# A nanobody against a Chloroflexota nucleotidyltransferase

The target, a nucleotidyltransferase from Chloroflexota or possibly one domain of it: MSQMNYSELLKHRDDLKRIAAKYKIREIYVIGSVARDQTSSSSDIDFLIELAEGASALGVGGFSYEAEKLLGISVDVIPSFALPGISDGQFKANIEDDAIAL

The starting binder, a nanobody: QVQLQESGGGLVQAGGSLRLSCAASGYPVRDLPMGWYRQAPGKEREFVAAIFINGGTLYADSVKGRFTISRDNAKNTVYLQMNSLKPEDTAVYYCAAQSVDDPDIVYWGQGTQVTVSS

Folding the sequences together gives this model.
């Protein structure tokens, strides 16, 4: 059984923030099942990030890669600039309701 | 060091399709965040699409639903399938790869021209 709840994720907060700074990511939010404390053994970790001015959109991929290596679990990362393009309104609303800043 | 070479640009009528290719050398494309940018005359270079190491993709709003980024790890090549092209898609398209060793470094191709006539 492989689960990452919020308490376990917090043990990695400093490392995640260090990776984020490397890619000019200003803010990391936990979203989805981890934010709702509803994880399962096959759950990905979902992050919402805010890029700082001057950051590359490709850096989302760099952050995703290093976060997966750090946590040993698949991650999905959504940059905040991509939120307007999300067509699933319920998913988008859940992000706004559930996001927890690291 | 990563070298990128784009191909597949050209002249196409509005509503048409093109497929751009970005052949990479010096590093496996599956291990780099890669993407496409474009620059129209007199405008800033803008993000178009990215494919991440885990296979996730990201698109600019202006192209979502019309463009598809993909990669072929065996050929070490990234593609941009462009459908339903519009005159505003006219630009030089650049392939880009982000260094995982130094995130301040982005490798760029030389660009390929796409012209969409109305």

The site is mostly helical. On the target, Ala57, Leu58 and Val60 offer nonpolar side chains, while Gly59, Gly61 and Gly62 leave the backbone accessible. Tyr65 and Glu68 follow along the chain, and Lys22, Tyr23, Pro79 and Phe81 also contribute. The nanobody meets this surface with its three CDR loops and part of its framework. Numbering is sequential along each chain and follows no antibody scheme.

Every structure and effect on binding described here is computed, not measured. Each variant is made from the working design, the best so far, and compared with it. All replacements are in the binder.

## CDR2 and its partner loops

The first variant combines Phe52Asn, Ile53Val and Pro103Val. In CDR2, Phe52 packs on target Val60 and Gly61, and Ile53 on target Tyr65; in CDR3, Pro103 rests against target Lys22 and Tyr23. Given these replacements, the binder is predicted to bind far worse. No reliable pose emerges, so new contacts cannot be read. Exchanging a broad ring for a small polar amide may uncover the Val60 patch, but the three changes cannot be separated.

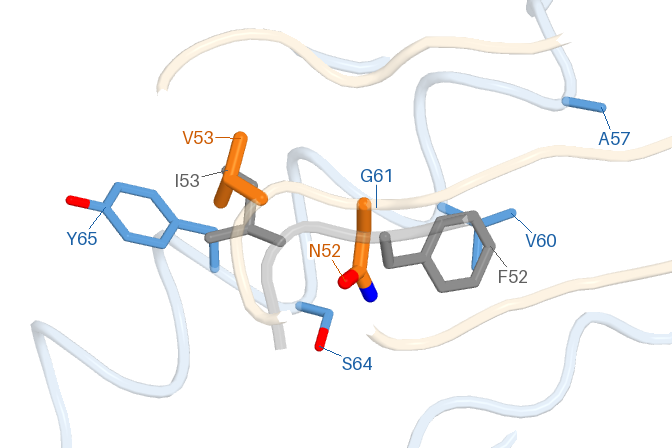
Phe52Asn and Ile53Val beside target Val60, Gly61 and Tyr65, with old side chains gray, new ones orange and target residues blue. These views use one predicted model apiece and draw its polar contacts as dashes; the text counts only contacts that most of the models share.

The next variant pairs Asn54Lys with Pro103Leu. Binder Asn54 hydrogen-bonds to target Glu68 and the backbone of target Val75, while Pro103 lies on target Lys22 and Tyr23. In silico, affinity declines, and the pose is uncertain. A lysine near a glutamate looks attractive, but its long, flexible chain may not reproduce the bonds of a short amide. The leucine could also be responsible.

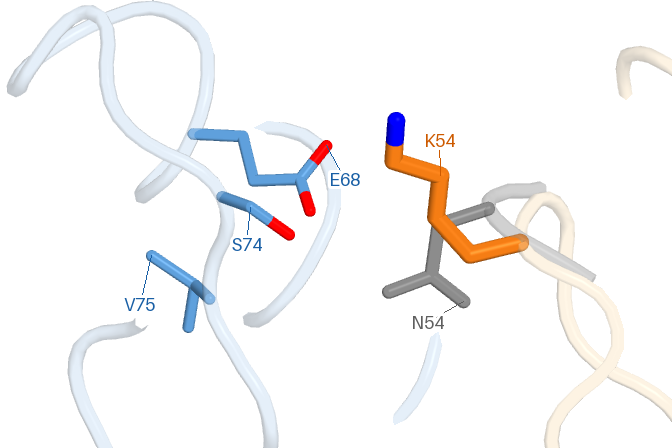
Asn54Lys near target Glu68, Ser74 and Val75.

Another variant carries Pro33Ala, Asn54Ser and Ala97Thr. Pro33 in CDR1 packs on target Leu58 and Gly61, Asn54 makes the two bonds just described, and Ala97 grazes target Leu58. The prediction classes this variant as affinity-reducing. Ala33 only brushes target Leu58, Ser54 finds no steady partner, and Thr97 adds nothing. Binder Phe52 gains contact with target Leu58, but Ile53 leaves target Tyr65, and two framework contacts go. The shorter side chains at 33 and 54 probably no longer reach their partners.

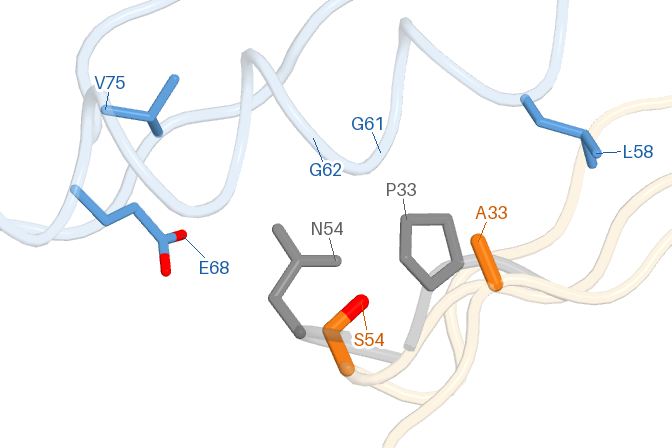
Pro33Ala and Asn54Ser with target Leu58, Gly61, Glu68 and Val75.

## Around target Leu58 and Val60

Ala96Met and Gln98Val alter the start of CDR3. Ala96 lightly touches target Leu58, while Gln98 packs on it and hydrogen-bonds to the backbone of target Gly59. Introduced together, they compromise predicted affinity, and the model cannot place the binder with confidence. Valine has no side-chain group to make that bond, and methionine may need more room than alanine leaves.

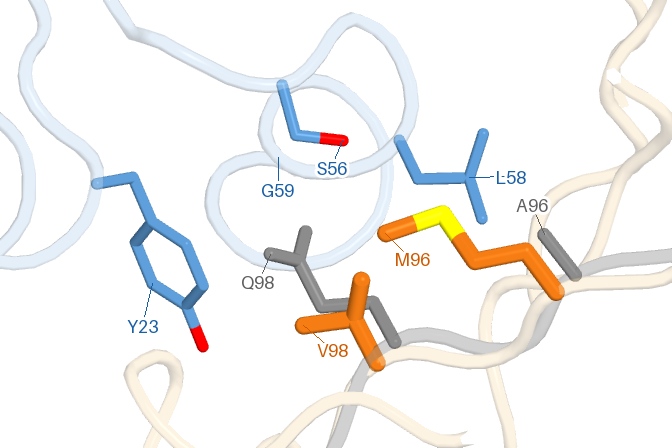
Gln98Val and Ala96Met among target Tyr23, Ser56, Leu58 and Gly59.

Gly35Ser and Val106Ile each enlarge a residue a little. Binder Gly35 just reaches target Leu58, and Val106 skims target Ser56 and Leu58. In short, predicted binding is much worse. No dependable pose is found. Such light contacts hardly explain the size of the loss, although there may be little spare room around target Leu58.

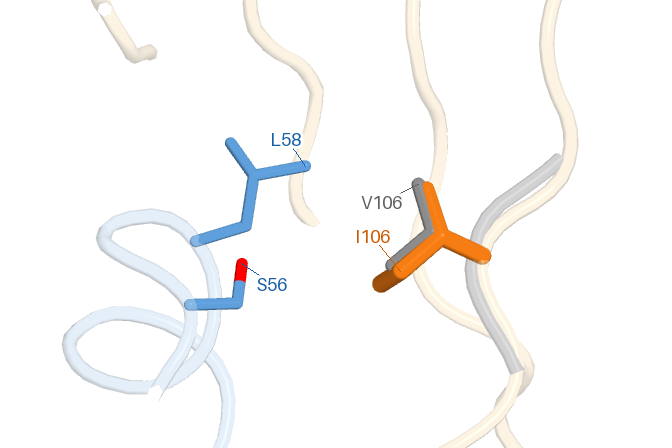
Val106Ile near target Ser56 and Leu58, with the variant overlaid on the earlier design's pose.

Phe52Ile and Leu58Asp both fall in CDR2. Phe52 covers target Val60 and Gly61, and the binder's own Leu58 packs on target Pro79 and Phe81. With this pair, the binder is expected to bind far worse, and its position is unresolved. Aspartate would put a charge against two nonpolar rings, where shedding water is costly, and isoleucine lacks the flat face of phenylalanine. Either could account for the loss.

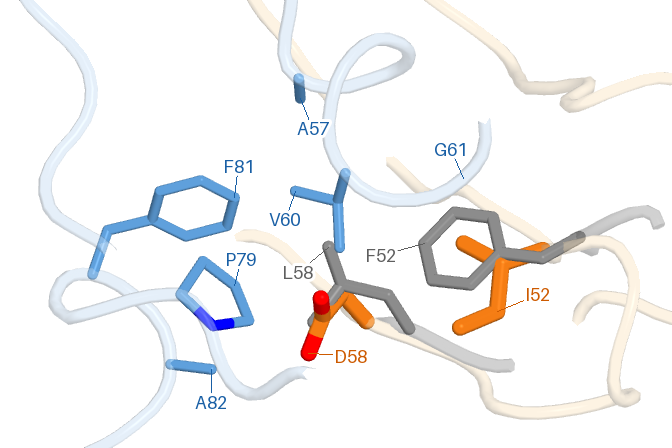
Phe52Ile and Leu58Asp facing target Val60, Gly61, Pro79 and Phe81.

The following variant combines Ala50Ile, Gln98Trp and Pro103Gln. Ala50 grazes target Leu58, Gln98 engages target Leu58 and Gly59, and Pro103 meets target Lys22 and Tyr23. Computed affinity falls steeply, again without a trustworthy pose. Two larger side chains may crowd target Leu58, and tryptophan, like valine before it, is unlikely to reproduce the glutamine's hydrogen bond.

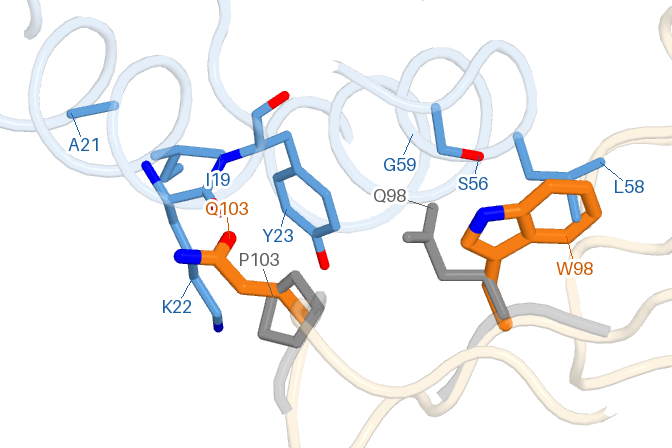
Gln98Trp and Pro103Gln near target Lys22, Tyr23, Leu58 and Gly59, with the variant overlaid on the earlier design's pose.

## CDR1 and CDR3

Arg30Ser, Met34Ile and Pro103Val come next. Arg30 has no steady target contact, Met34 brushes target Leu58, and Pro103 packs on target Lys22 and Tyr23. This variant is classed as affinity-enhancing in the prediction and becomes the working design. Each new residue keeps its predecessor's contact pattern. Meanwhile, binder Pro33 leaves target Leu58, Gln98 loses its bond to target Gly59, and Asp104 loses a salt bridge to target Lys24. The contacts do not explain the gain, but Val103 is evidently tolerated here, despite its presence in the first variant.

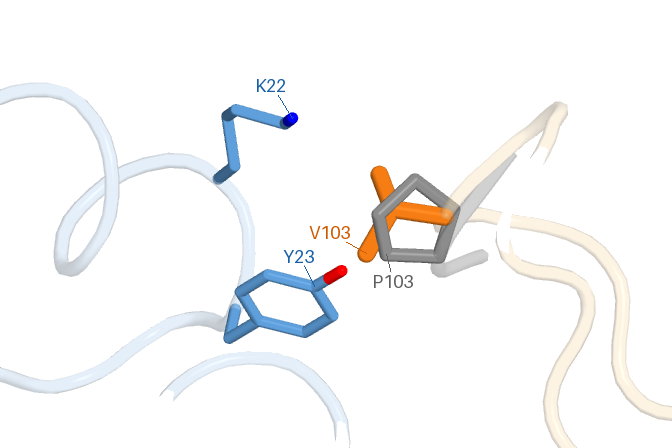
Pro103Val against target Lys22 and Tyr23.

Ile34Met restores the original methionine and is paired with Ser99Thr. Ile34 grazes target Leu58, and Ser99 has no steady partner. With both introduced, predicted affinity is conserved, and the working design stands. Neither position changes its contacts. Binder Gln98 regains its bond to target Gly59, and Val100 packs on target Tyr65 and bonds through its backbone to target Lys22. Framework Tyr37, however, loses target Ser56 and Leu58, so gains and losses may cancel.

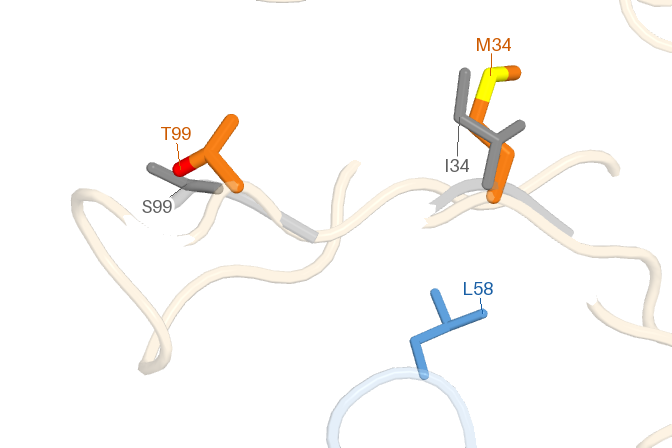
Ile34Met and Ser99Thr, shown with target Leu58.

A further variant joins Phe52Leu, Ala96Leu and Val106Pro. Phe52 lies on target Val60 and Gly61, while Ala96 and Val106 lightly touch target Leu58. The prediction, in brief, is much weaker binding. Leu52 retains only target Gly61, Leu96 packs on target Leu58, and Pro106 loses contact. Binder Phe47 and Ala50 also close on target Leu58, but Tyr37 loses its hold there and on target Ser56, and binder Leu58 leaves target Phe81. Extra packing around one residue seems to come at the expense of the wider fit.

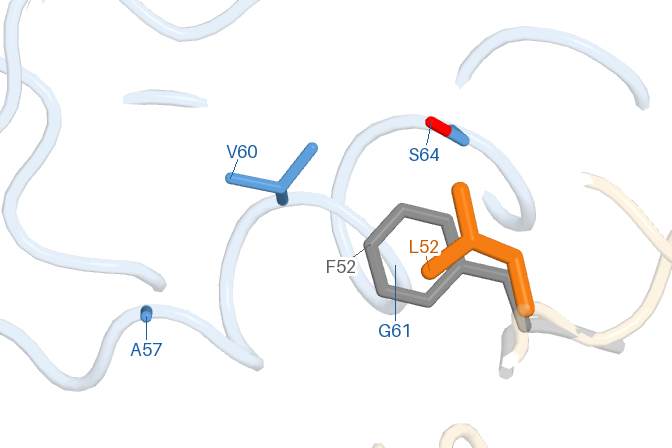
Phe52Leu beside target Ala57, Val60, Gly61 and Ser64.

Ser99Thr returns, now with Val103Pro. Ser99 lacks a steady contact, and Val103 packs on target Lys22 and Tyr23. Given this pair, the binder is predicted to bind better, and both are carried forward. Pro103 keeps the same partners, and Thr99 has none. Binder Gln98 bonds to target Gly59 and Val100 packs on target Tyr65, although Tyr37 leaves target Leu58 and Asn54 loses target Glu68. Those two gains appear in both variants that introduce Thr99, suggesting that it shapes CDR3, perhaps helped here by proline's rigidity.

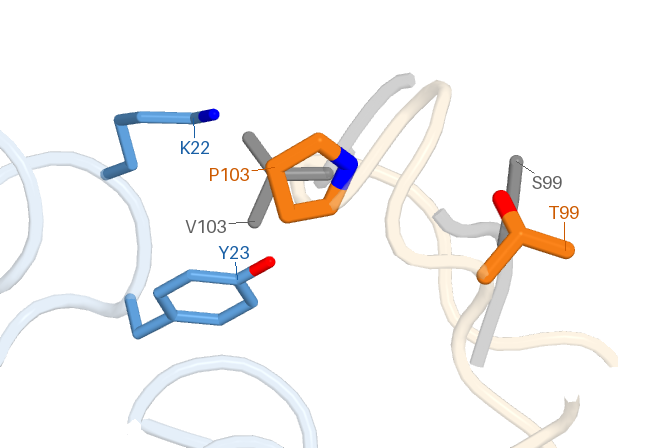
Val103Pro and Ser99Thr, shown with target Lys22 and Tyr23.

Pro33Asn is tested alone. In the working design, Pro33 packs on target Gly61. In silico, affinity improves, and Asn33 is retained. It keeps that contact, and binder Asn54 recovers its hydrogen bond to target Glu68. The gain belongs to this replacement, though the mechanism may be indirect: asparagine could let the neighbouring CDR2 settle while still reaching Gly61, which the earlier alanine did not.

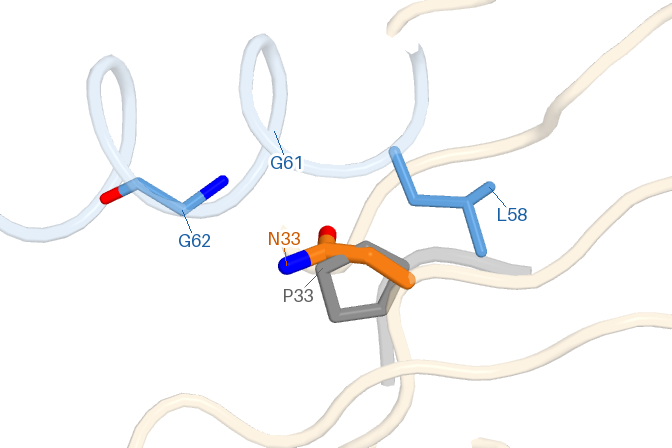
Pro33Asn near target Leu58, Gly61 and Gly62.

## The helical face and its edges

Phe52Leu and Ile53Phe move the aromatic ring one position along CDR2. Phe52 packs on target Val60 and Gly61, and Ile53 on target Tyr65. The computed classification is affinity-reducing. Leu52 keeps both partners, Phe53 spreads across target Gly61, Ser64 and Tyr65, and further packing appears elsewhere. Yet binder Asn54 and Gln98 lose their hydrogen bonds, and binder Leu58 leaves target Phe81. The bulkier residue at 53 may shift the binder away from these partners.

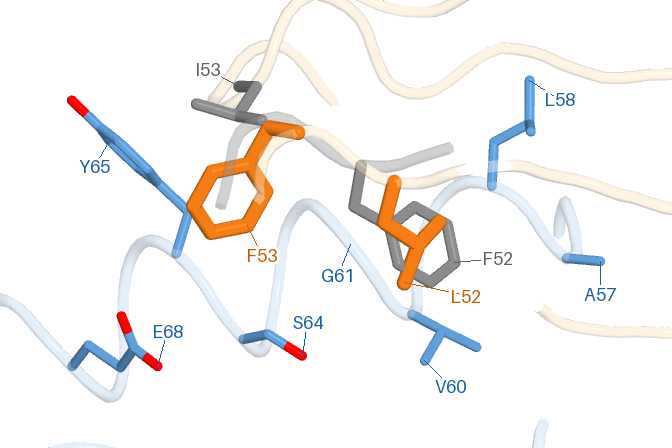
Phe52Leu and Ile53Phe along target Val60, Gly61, Ser64 and Tyr65.

Ile34Leu, Gly35Asp and Pro103Gly form the next variant. Ile34 and Gly35 skim target Leu58, and Pro103 packs on target Lys22 and Tyr23. Once they are introduced, predicted affinity is severely compromised. Leu34 still only grazes target Leu58, but Asp35 and Val106 press against it. Gly103 makes only faint contact, and the Asn54 and Gln98 hydrogen bonds disappear. As with serine, any side chain at 35 may intrude, here with a charge as well, while glycine at 103 probably loosens CDR3.

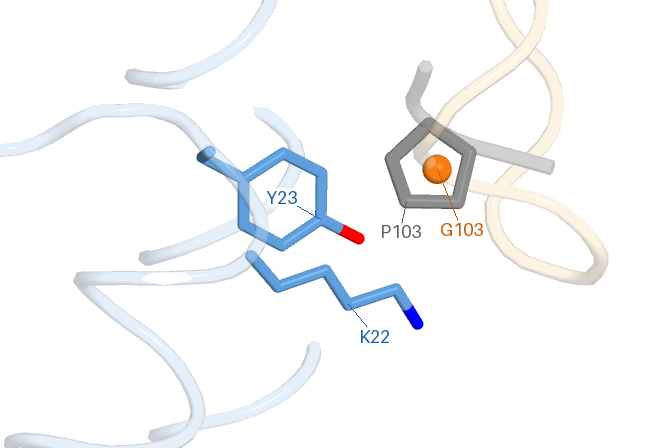
Pro103Gly beside target Lys22 and Tyr23.

Val106Trp is a single replacement of a residue that lightly touches target Ser56 and Leu58. Put briefly, binding is expected to be worse. Trp106 packs on both, but binder Tyr37 loses its hydrogen bonds to target Ser56 and the Ala57 backbone, and Gln98 loses its bond to target Gly59. The large ring appears to gain packing by displacing polar contacts.

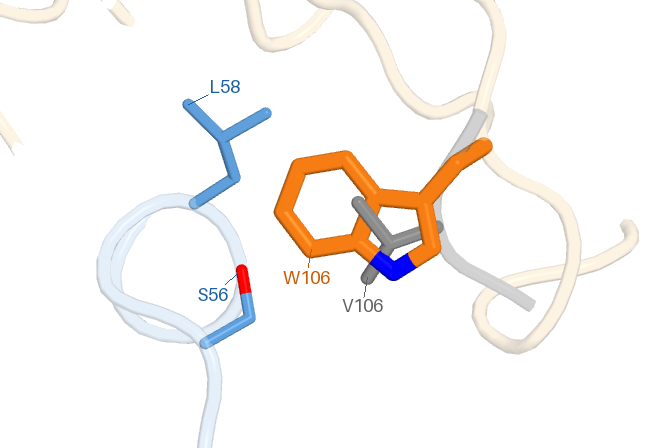
Val106Trp against target Ser56 and Leu58.

Pro28Thr, Ser30Arg and Ile34Met all lie in CDR1. Pro28 and Ser30 have no steady partners, and Ile34 brushes target Leu58. With these changes, the binder is predicted to bind about as well, and the working design is kept. Contacts are unchanged. Since two of the replacements restore starting residues, Ser30 and Ile34 seem dispensable in this setting.

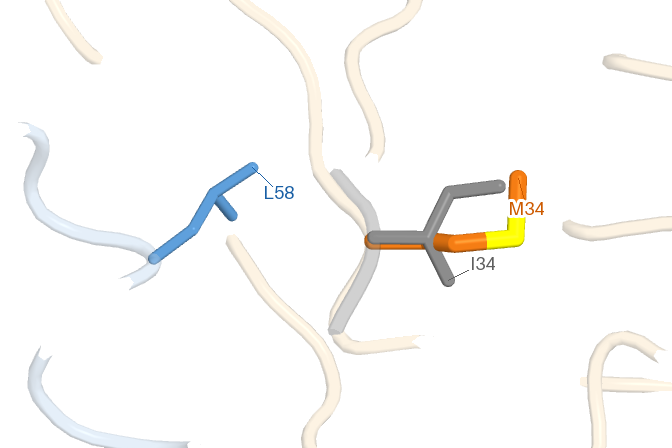
Ile34Met near target Leu58.

Phe52Tyr and Val100His each introduce a polar ring. Phe52 packs on target Val60 and Gly61, and Val100 on target Tyr65. Modelled affinity declines relative to the working design. Both positions keep their partners. Tyr52 adds packing on target Leu58 and a hydrogen bond to the target Ala57 backbone, while the His100 backbone bonds to target Tyr23. The contacts do not explain the decline, though burying polar groups may cost more than the new bonds repay.

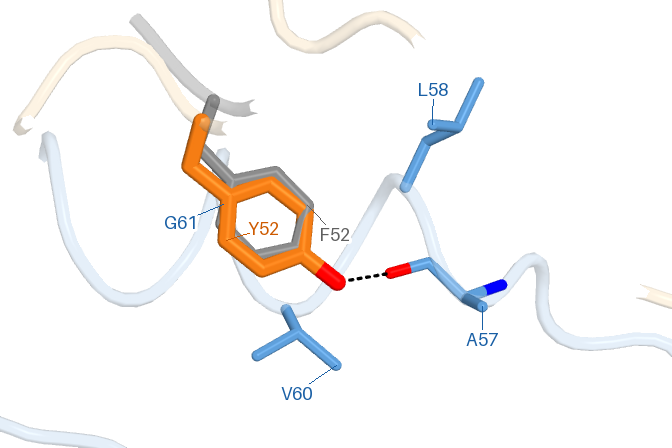
Phe52Tyr with target Ala57, Leu58, Val60 and Gly61.

## The interface as a whole

The best design is the one reached with Pro33Asn. It differs from the start by Arg30Ser, Pro33Asn, Met34Ile and Ser99Thr, and is predicted to bind far better, with a confidently modelled interface.

Its sequence: QVQLQESGGGLVQAGGSLRLSCAASGYPVSDLNIGWYRQAPGKEREFVAAIFINGGTLYADSVKGRFTISRDNAKNTVYLQMNSLKPEDTAVYYCAAQTVDDPDIVYWGQGTQVTVSS

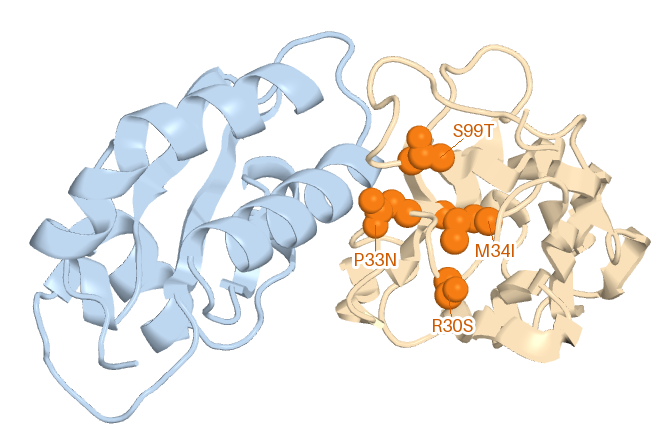
The whole final complex, with the target pale blue, the binder pale orange and side chains that differ from the start as orange spheres.

Against this target, the predictions favor nonpolar side chains of fitting size: binder Phe52 over target Val60 and Gly61, Ile53 and Val100 on target Tyr65, Phe47 and Leu58 around target Phe81, and Pro103 on target Lys22 and Tyr23, where valine is also tolerated. Every variant replacing Phe52 fares worse, although each carries other changes.

They also favor well-placed hydrogen bonds, from binder Tyr37 to target Ser56 and Ala57, Gln98 to target Gly59, and Asn54 to target Glu68. Asparagine is preferred to proline at 33, and Thr99 may support CDR3 indirectly. Positions 28, 30 and 34 appear permissive.

The predictions disfavor added bulk around target Leu58, clearly at binder position 106 and possibly at 35, 50 and 96. Variants placing aspartate against nonpolar residues, at 35 or 58, also fare poorly. Here, preserving the existing packing and hydrogen bonds appears to matter more than adding contacts.